The target is a bacterial DUF1737 domain-containing protein: MTVATSTASPANTTQASAPPDGLPAYRLLTGPDDASFCRRVSDALALGYRLYGSPAATFNGQTVIVAQAIVWPGVVD

The starting design is a 72-residue minibinder: DEELLEKFEEKLNKVVDEAVDKGASKEELKEAGDKVVEEFEKAVKGENAKALAAAFKAIVDVFVDAVWDAKS

In silico complex, binder last:
């Protein structure tokens, strides 16, 4: 929850450092096709992630689920 | 179900991150993601389970392709 609220490094300028709080360098965000999902994406961008590829939409039998891959810039092995 | 999706997302991200850390091939990433889908399909009961699993599978395929492409 807020356990990993230790001081996070600022966003990099040329080379990305690792994401804060041991978050993975490659993440998938999923959610309903509404504003709550957009908010989650915006929060991730503010943290320092960047979008990777276009969002995907799929139908789960009831509703549309949206998915967006995000990546921490410069984290490549 | 929003709560279920959140748990699926959390598990998938963890499994994929661990697999990448171990140097998994693209095929191994897909297999790891497929196992997460299977786990959640078994946890969901009712007629919606198959549709939900299919949606999760599509999400896994997208994510694995993105991860592999980004790391290569």

The site lies mostly on the target's strands, including Y26 through G31, A56, T58 and I65. Around them sit loop residues P24, Y52 and N60, and R40 on a helix. The binder meets this surface with helices 1 and 3. All the structures and binding effects here come from computation, with no measurement behind them.

Each step makes two swaps in the binder and is compared with the parent, the best design up to that point.

## Step 1: positions 55 and 63

The first swaps are A to Q at position 55 and F to D at position 63, both on helix 3. A55 rests against the target's T58 and N60, while F63 lies across its Y26, R27 and L28.

The variant is predicted to bind far worse, and no reliable bound structure emerges. Replacing an aromatic ring with a short, charged side chain probably costs nonpolar contact, though glutamine may also crowd position 55.

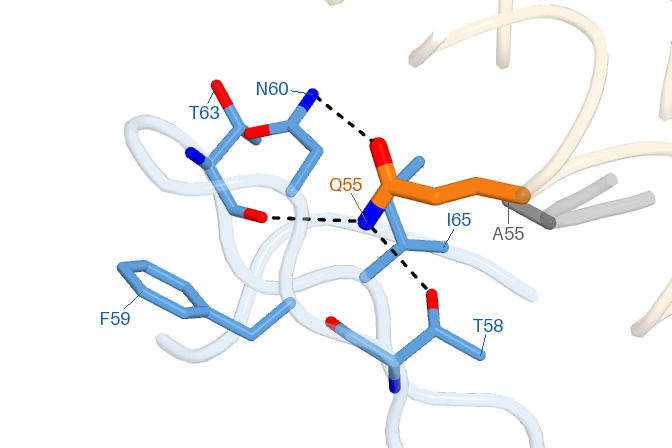
The A to Q swap at position 55 near target T58, F59 and N60, with the old side chain gray, the new one orange and target residues blue. Dashes in these pictures mark polar contacts in a single prediction; a bond that most other predictions lack is treated as absent in the text.

## Step 2: positions 9 and 63

Next come E to I at position 9 and F to L at position 63. E9, on helix 1, touches target L29, hydrogen-bonds to T30, including its backbone, and forms a salt bridge with R40. F63 covers target Y26 through L28.

Predicted binding weakens sharply, leaving the binder's placement uncertain. Isoleucine cannot make glutamate's polar bonds, and leucine lacks phenylalanine's broad, flat face. Either loss could be responsible.

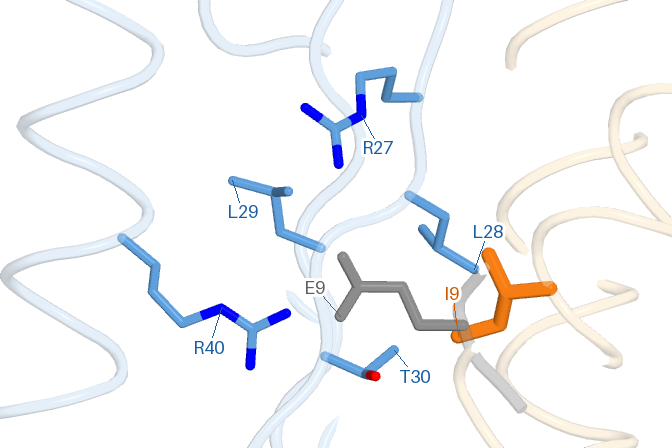
The E to I swap at position 9, with target L29, T30 and R40.

## Step 3: positions 59 and 69

Helix 3 receives I to W at position 59 and D to M at position 69. I59 sits among the target's L28, T58, I65 and A67, and D69 touches and hydrogen-bonds to target Y52.

This is a much poorer predicted binder, without a trustworthy model of the complex. Tryptophan may be too bulky for the space, and methionine is a poor substitute for a hydrogen-bonding carboxylate.

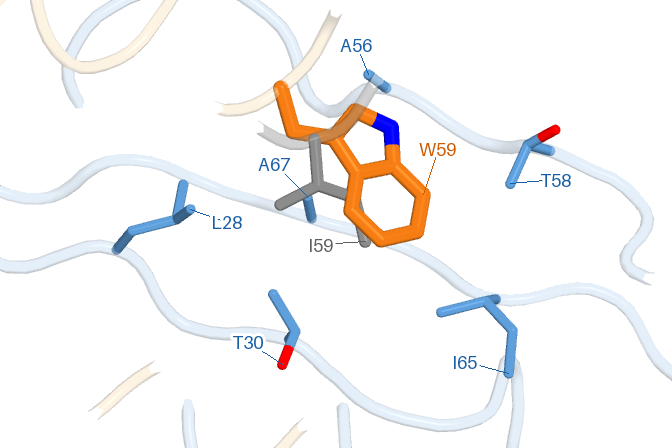
The I to W swap at position 59, among target L28, T58, I65 and A67.

## Step 4: positions 17 and 70

The swaps are D to N at position 17 and A to L at position 70. D17 contacts target P24 from helix 1, while A70, near the end of helix 3, meets target Y26 and Y52.

The pair is predicted to strengthen binding, and this design becomes the parent. N17 keeps P24, adds contact with Y26 and hydrogen-bonds to its backbone. L70 keeps both tyrosines and reaches target V71 and V76, although binder I59 loses A67. An amide can donate a hydrogen bond where aspartate normally cannot, and leucine covers more nonpolar surface than alanine, so both swaps plausibly help.

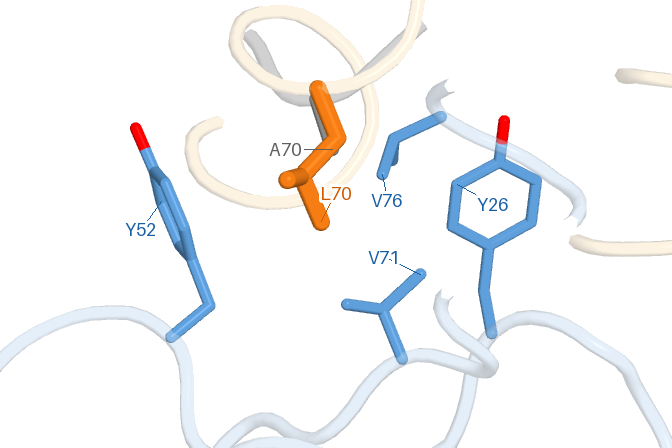
The A to L swap at position 70, with target Y26, Y52, V71 and V76.

## Step 5: positions 5 and 63

Here the binder takes L to F at position 5 and F to S at position 63. L5, early in helix 1, touches target T30, G31 and I65, and F63 lies over Y26, R27 and L28.

The combination is predicted to be strongly deleterious, and the binding arrangement is unresolved. Serine probably leaves the ring's footprint uncovered, so little can be concluded about position 5.

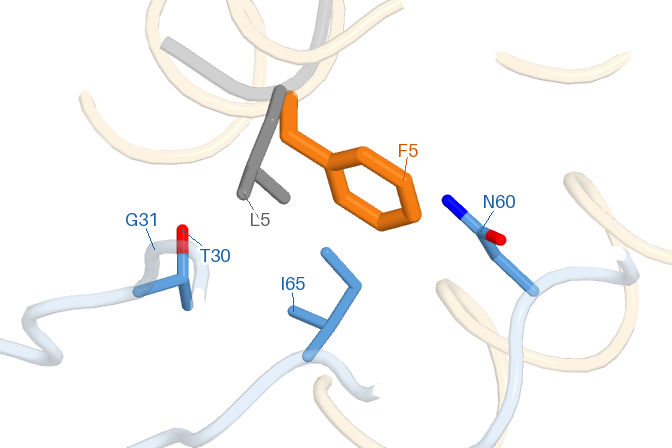
The L to F swap at position 5, near target T30, G31 and I65.

## Step 6: positions 51 and 52

Neighbors on helix 3 change together: A to K at position 51 and L to M at position 52. A51 only grazes the target's F59, N60 and G61, and L52 just brushes N60.

The swaps are predicted to be neutral, so the parent stays. K51 contacts G61, M52 settles against N60 with a hydrogen bond between their backbones, and binder V20 gains contact with Y26. Added contacts along this loop apparently count for little, perhaps because it is exposed to water.

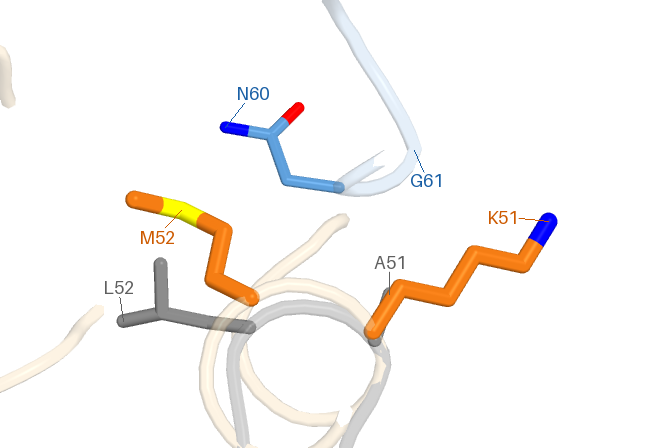
The A to K swap at position 51 and L to M at position 52, beside target N60 and G61.

## Step 7: positions 63 and 70

This step pairs F to I at position 63 with L to F at position 70. Both old residues touch target Y26, with F63 extending to R27 and L28, and L70 to Y52, V71 and V76.

The design is predicted to bind much worse and has no dependable docked structure. Moving the ring along the helix preserves overall hydrophobicity, which suggests that shape matters at one or both positions.

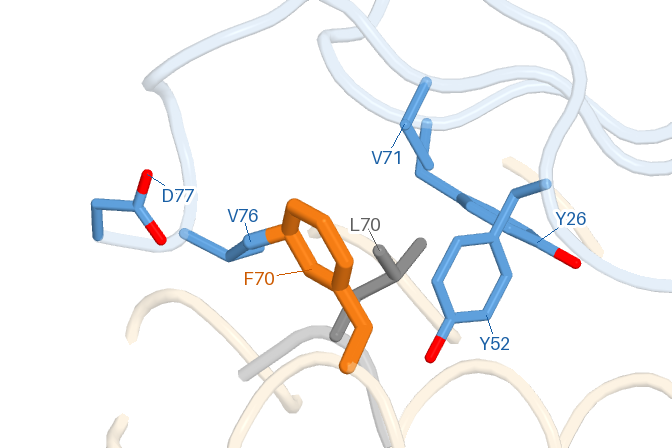
The L to F swap at position 70, among target Y26, Y52, V71 and V76.

## Step 8: positions 2 and 9

Helix 1 takes E to S at position 2 and E to Q at position 9. E2 has no lasting contact with the target, whereas E9 touches L29 and bonds to T30 and R40.

Together they are predicted to weaken binding greatly. S2 stays off the interface. Q9 touches L28 through T30 and preserves the hydrogen bonds to T30, but the salt bridge with R40 is gone. Smaller shifts occur elsewhere, including binder L5 leaving G31. The missing charge at position 9 is the likeliest cause, although that swap is not tested alone.

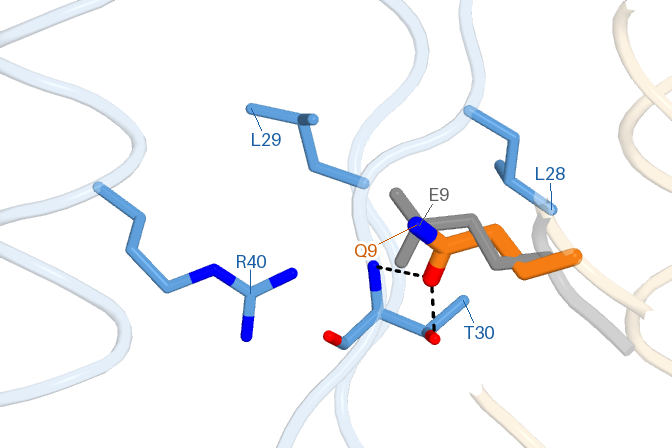
The E to Q swap at position 9, with target L28, L29, T30 and R40.

## Step 9: positions 59 and 63

Now the swaps are I to N at position 59 and F to S at position 63. In this parent, I59 contacts target L28, T30 and T58. F63, a helical turn away, shares L28 and also meets Y26 and R27.

Predicted binding falls steeply, and the binder cannot be placed with confidence. Small polar side chains probably strip away the hydrophobic cover over L28.

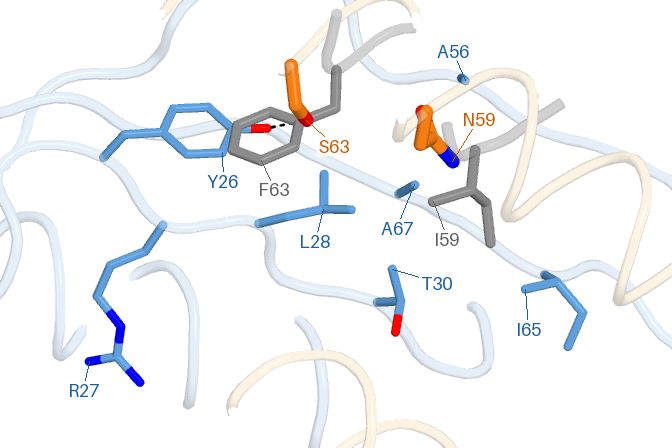
The I to N swap at position 59 and F to S at position 63, near target Y26, R27, L28 and T30.

## Step 10: positions 2 and 9

The glutamates change through E to L at position 2 and E to H at position 9. E2 makes no steady contact, while E9 engages the target's L29, T30 and R40.

The result is a far poorer predicted binder whose position on the target is unclear. Histidine can form hydrogen bonds but offers R40 no negative charge, a deficit it shares with isoleucine and glutamine.

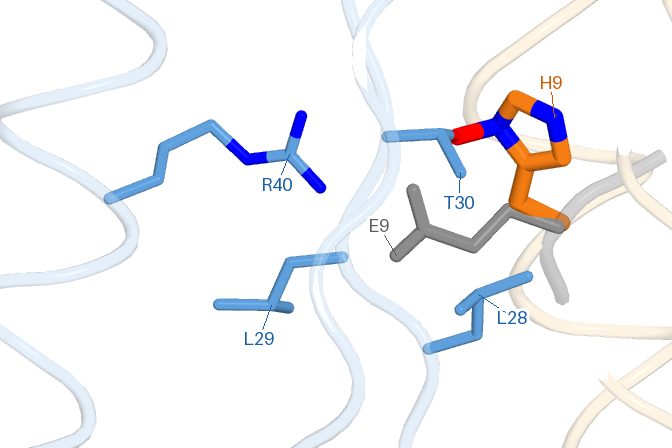
The E to H swap at position 9, near target L29, T30 and R40.

## Step 11: positions 5 and 20

This variant carries L to M at position 5 and V to K at position 20, both on helix 1. L5 nestles against target T30, G31 and I65, and V20 is only marginally in contact with Y26.

It is predicted to bind far worse. M5 merely skims T30 and I65, while K20 lies against Y26 and binder I59 regains A67. Flexible methionine may fill the space less well than branched leucine, and lysine may be unwelcome near the tyrosine.

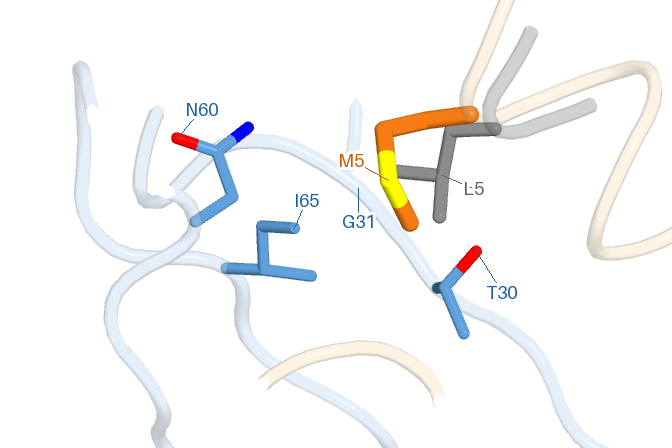
The L to M swap at position 5, with target T30, G31 and I65.

## Step 12: positions 9 and 13

E to Q at position 9 returns, joined by N to M at position 13. E9 bonds to target T30 and R40, and N13 hydrogen-bonds to the backbone of target L28.

The effect is predicted to be severely deleterious, with no convincing bound arrangement. Glutamine lacks the charge and methionine lacks the amide, so helix 1 probably loses much of its polar attachment to the strand.

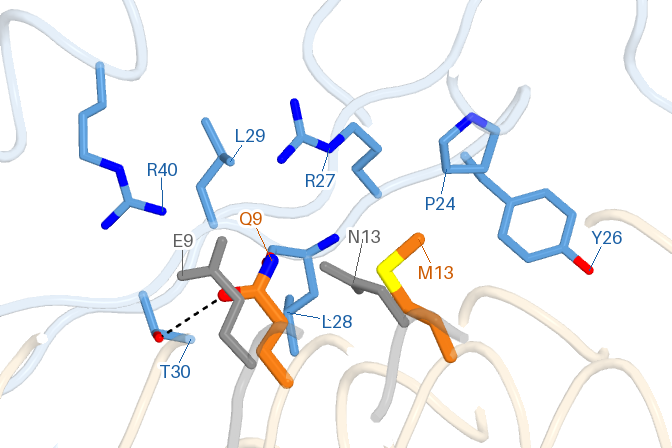
The E to Q swap at position 9 and N to M at position 13, along target L28, L29, T30 and R40.

## Step 13: positions 59 and 63

The next pair is I to V at position 59 and F to I at position 63. I59 touches target L28, T30 and T58, and F63 spans Y26 through L28.

These swaps are predicted to weaken binding greatly, and the modelled complex is unreliable. Both replacements are hydrophobic but smaller, so they may leave a gap over L28.

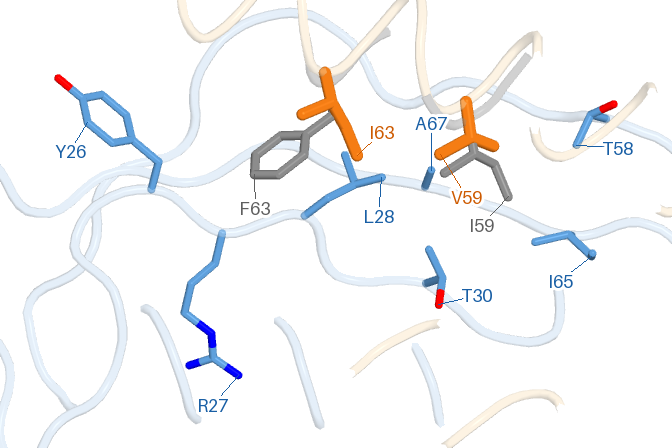
The I to V swap at position 59 and F to I at position 63, laid onto the parent's pose near target Y26, L28 and T58.

## Step 14: positions 17 and 63

The binder gets N to V at position 17 and F to Y at position 63. N17 touches target P24 and Y26 and hydrogen-bonds to the latter's backbone. F63 rests on Y26, R27 and L28.

This design is predicted to bind much worse, with its docking left in doubt. Valine's side chain cannot hydrogen-bond, and tyrosine may bury a hydroxyl without a partner. The pairing leaves open whether tyrosine alone would be tolerated.

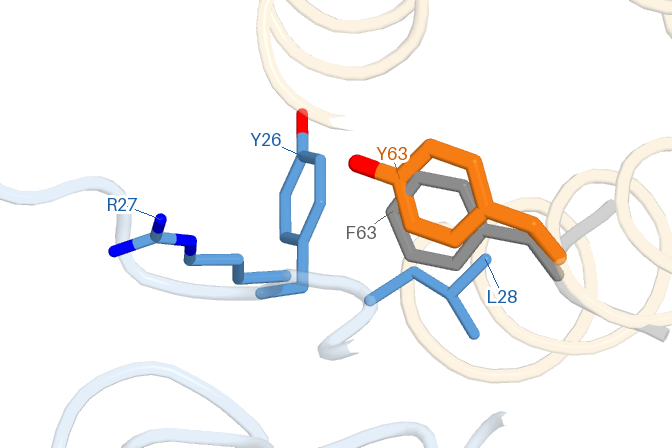
The F to Y swap at position 63, against target Y26, R27 and L28.

## Step 15: positions 63 and 70

F to P at position 63 accompanies L to F at position 70. F63 covers target Y26 through L28, and L70 fits among Y26, Y52, V71 and V76.

A large loss of binding is predicted, and no credible complex results. Proline removes the ring and a backbone hydrogen-bond donor, probably distorting helix 3. Phenylalanine at 70 has now appeared only alongside swaps at 63, so its own effect is unknown.

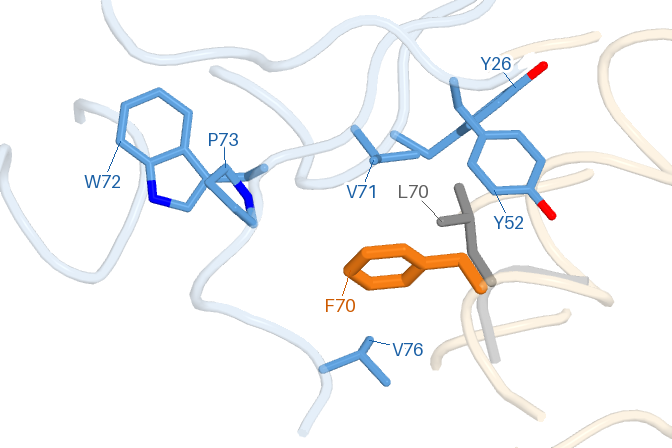
The L to F swap at position 70, near target Y26, Y52, V71 and V76.

## Step 16: positions 51 and 70

The swaps are A to Q at position 51 and L to I at position 70. A51 lightly touches target F59 through G61, while L70 meets Y26, Y52, V71 and V76.

Predicted binding is about the same, and the parent is kept. Q51 contacts N60 and G61, and I70 holds both tyrosines and V71 but misses V76. Binder V20 again picks up Y26. Position 70 seems to accept either branched side chain, unless gains elsewhere mask a loss.

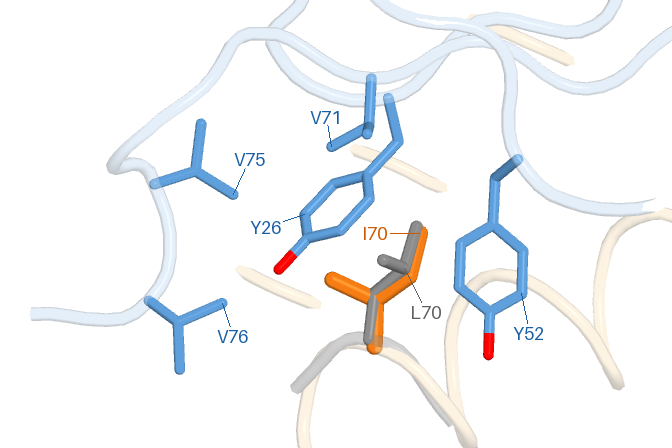
The L to I swap at position 70, with target Y26, Y52, V71 and V76.

## Step 17: positions 58 and 62

Helix 3 takes A to S at position 58 and V to E at position 62. A58 grazes target T58, and V62 sits against target A56.

The variant is a poorer predicted binder. S58 makes no consistent contact and E62 only brushes A56. Neighboring contacts shift, with binder L5 losing G31 and I59 exchanging T30 for A67. A carboxylate is probably a bad match for alanine's methyl group, though serine may contribute to the loss.

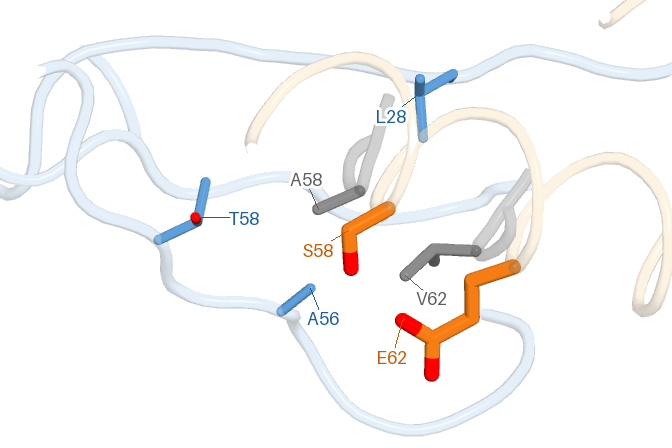
The V to E swap at position 62 and A to S at position 58, near target L28, A56 and T58.

## Step 18: positions 1 and 59

This step combines D to S at position 1 with I to L at position 59. D1, at the binder's tip, has no stable contact with the target. I59 touches its L28, T30 and T58.

The design is predicted to bind far better and becomes the parent. S1 remains away from the target, while L59 keeps L28 and T58 and trades T30 for I65. Leucine branches farther from the backbone than isoleucine and favors helices more, so it may fit better at the same volume. Position 59 is the likelier source, but it is not isolated, and the modest contact change does not explain so large a gain.

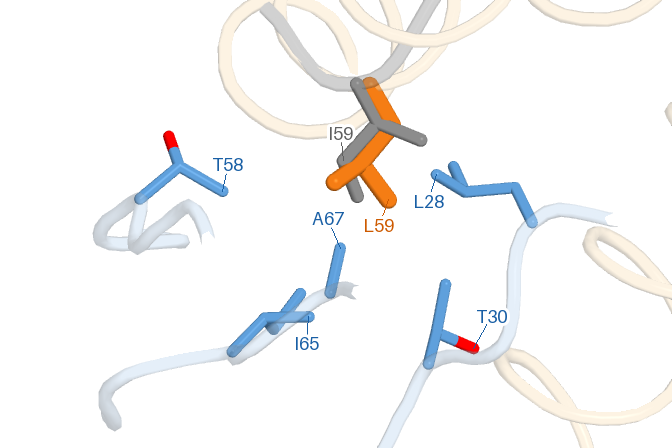
The I to L swap at position 59, among target L28, T30, T58 and I65.

## Step 19: positions 5 and 66

The new parent receives L to M at position 5 and A to Q at position 66. L5 contacts target T30, G31 and I65, and A66 lies against target Y52.

The pair is predicted to weaken binding, so the parent stands. Q66 still touches Y52, but M5 retains only T30. Binder L59 loses L28 and I65, and V62 loses A56, although V20 gains Y26 and F63 gains target A69. As in step 11, methionine seems to fit less snugly, while the larger glutamine may nudge helix 3.

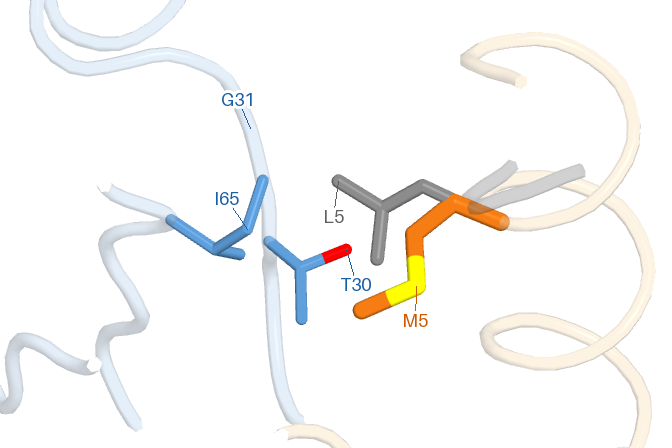
The L to M swap at position 5, beside target T30, G31 and I65.

## What this target wants

The best design overall comes from step 18: SEELLEKFEEKLNKVVNEAVDKGASKEELKEAGDKVVEEFEKAVKGENAKALAAAFKALVDVFVDAVWDLKS

It carries S1, N17, L59 and L70, has a confidently modelled interface, and is predicted to bind far better than the starting design.

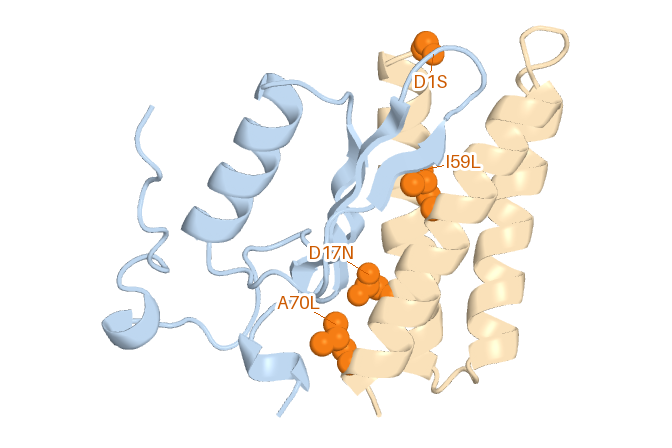
The final complex, with the target pale blue, the binder pale orange and side chains that differ from the start shown as orange spheres.

Since swaps always come in pairs, preferences at individual positions are inferences. On helix 1, the predictions favor polar side chains that follow the target's strand: E9 for T30 and R40, N13 for the backbone of L28, and N17 for the backbone of A25 and Y26. Leucine is preferred at position 5, against T30, G31 and I65.

On helix 3, they favor closely fitted hydrophobic residues: L59 against L28, T58 and I65, V62 against A56, and F63 across Y26 through L28. Position 70 suits leucine or isoleucine between the target's Y26 and Y52, with D69 hydrogen-bonding to Y52. Binder positions 51 and 52 look tolerant but offer little gain.

The predictions argue most consistently against replacing F63 or removing the charge of E9, as every such variant fares far worse. They also give reason to avoid methionine at 5, a charge at 62, and bulky, smaller or polar replacements at 59.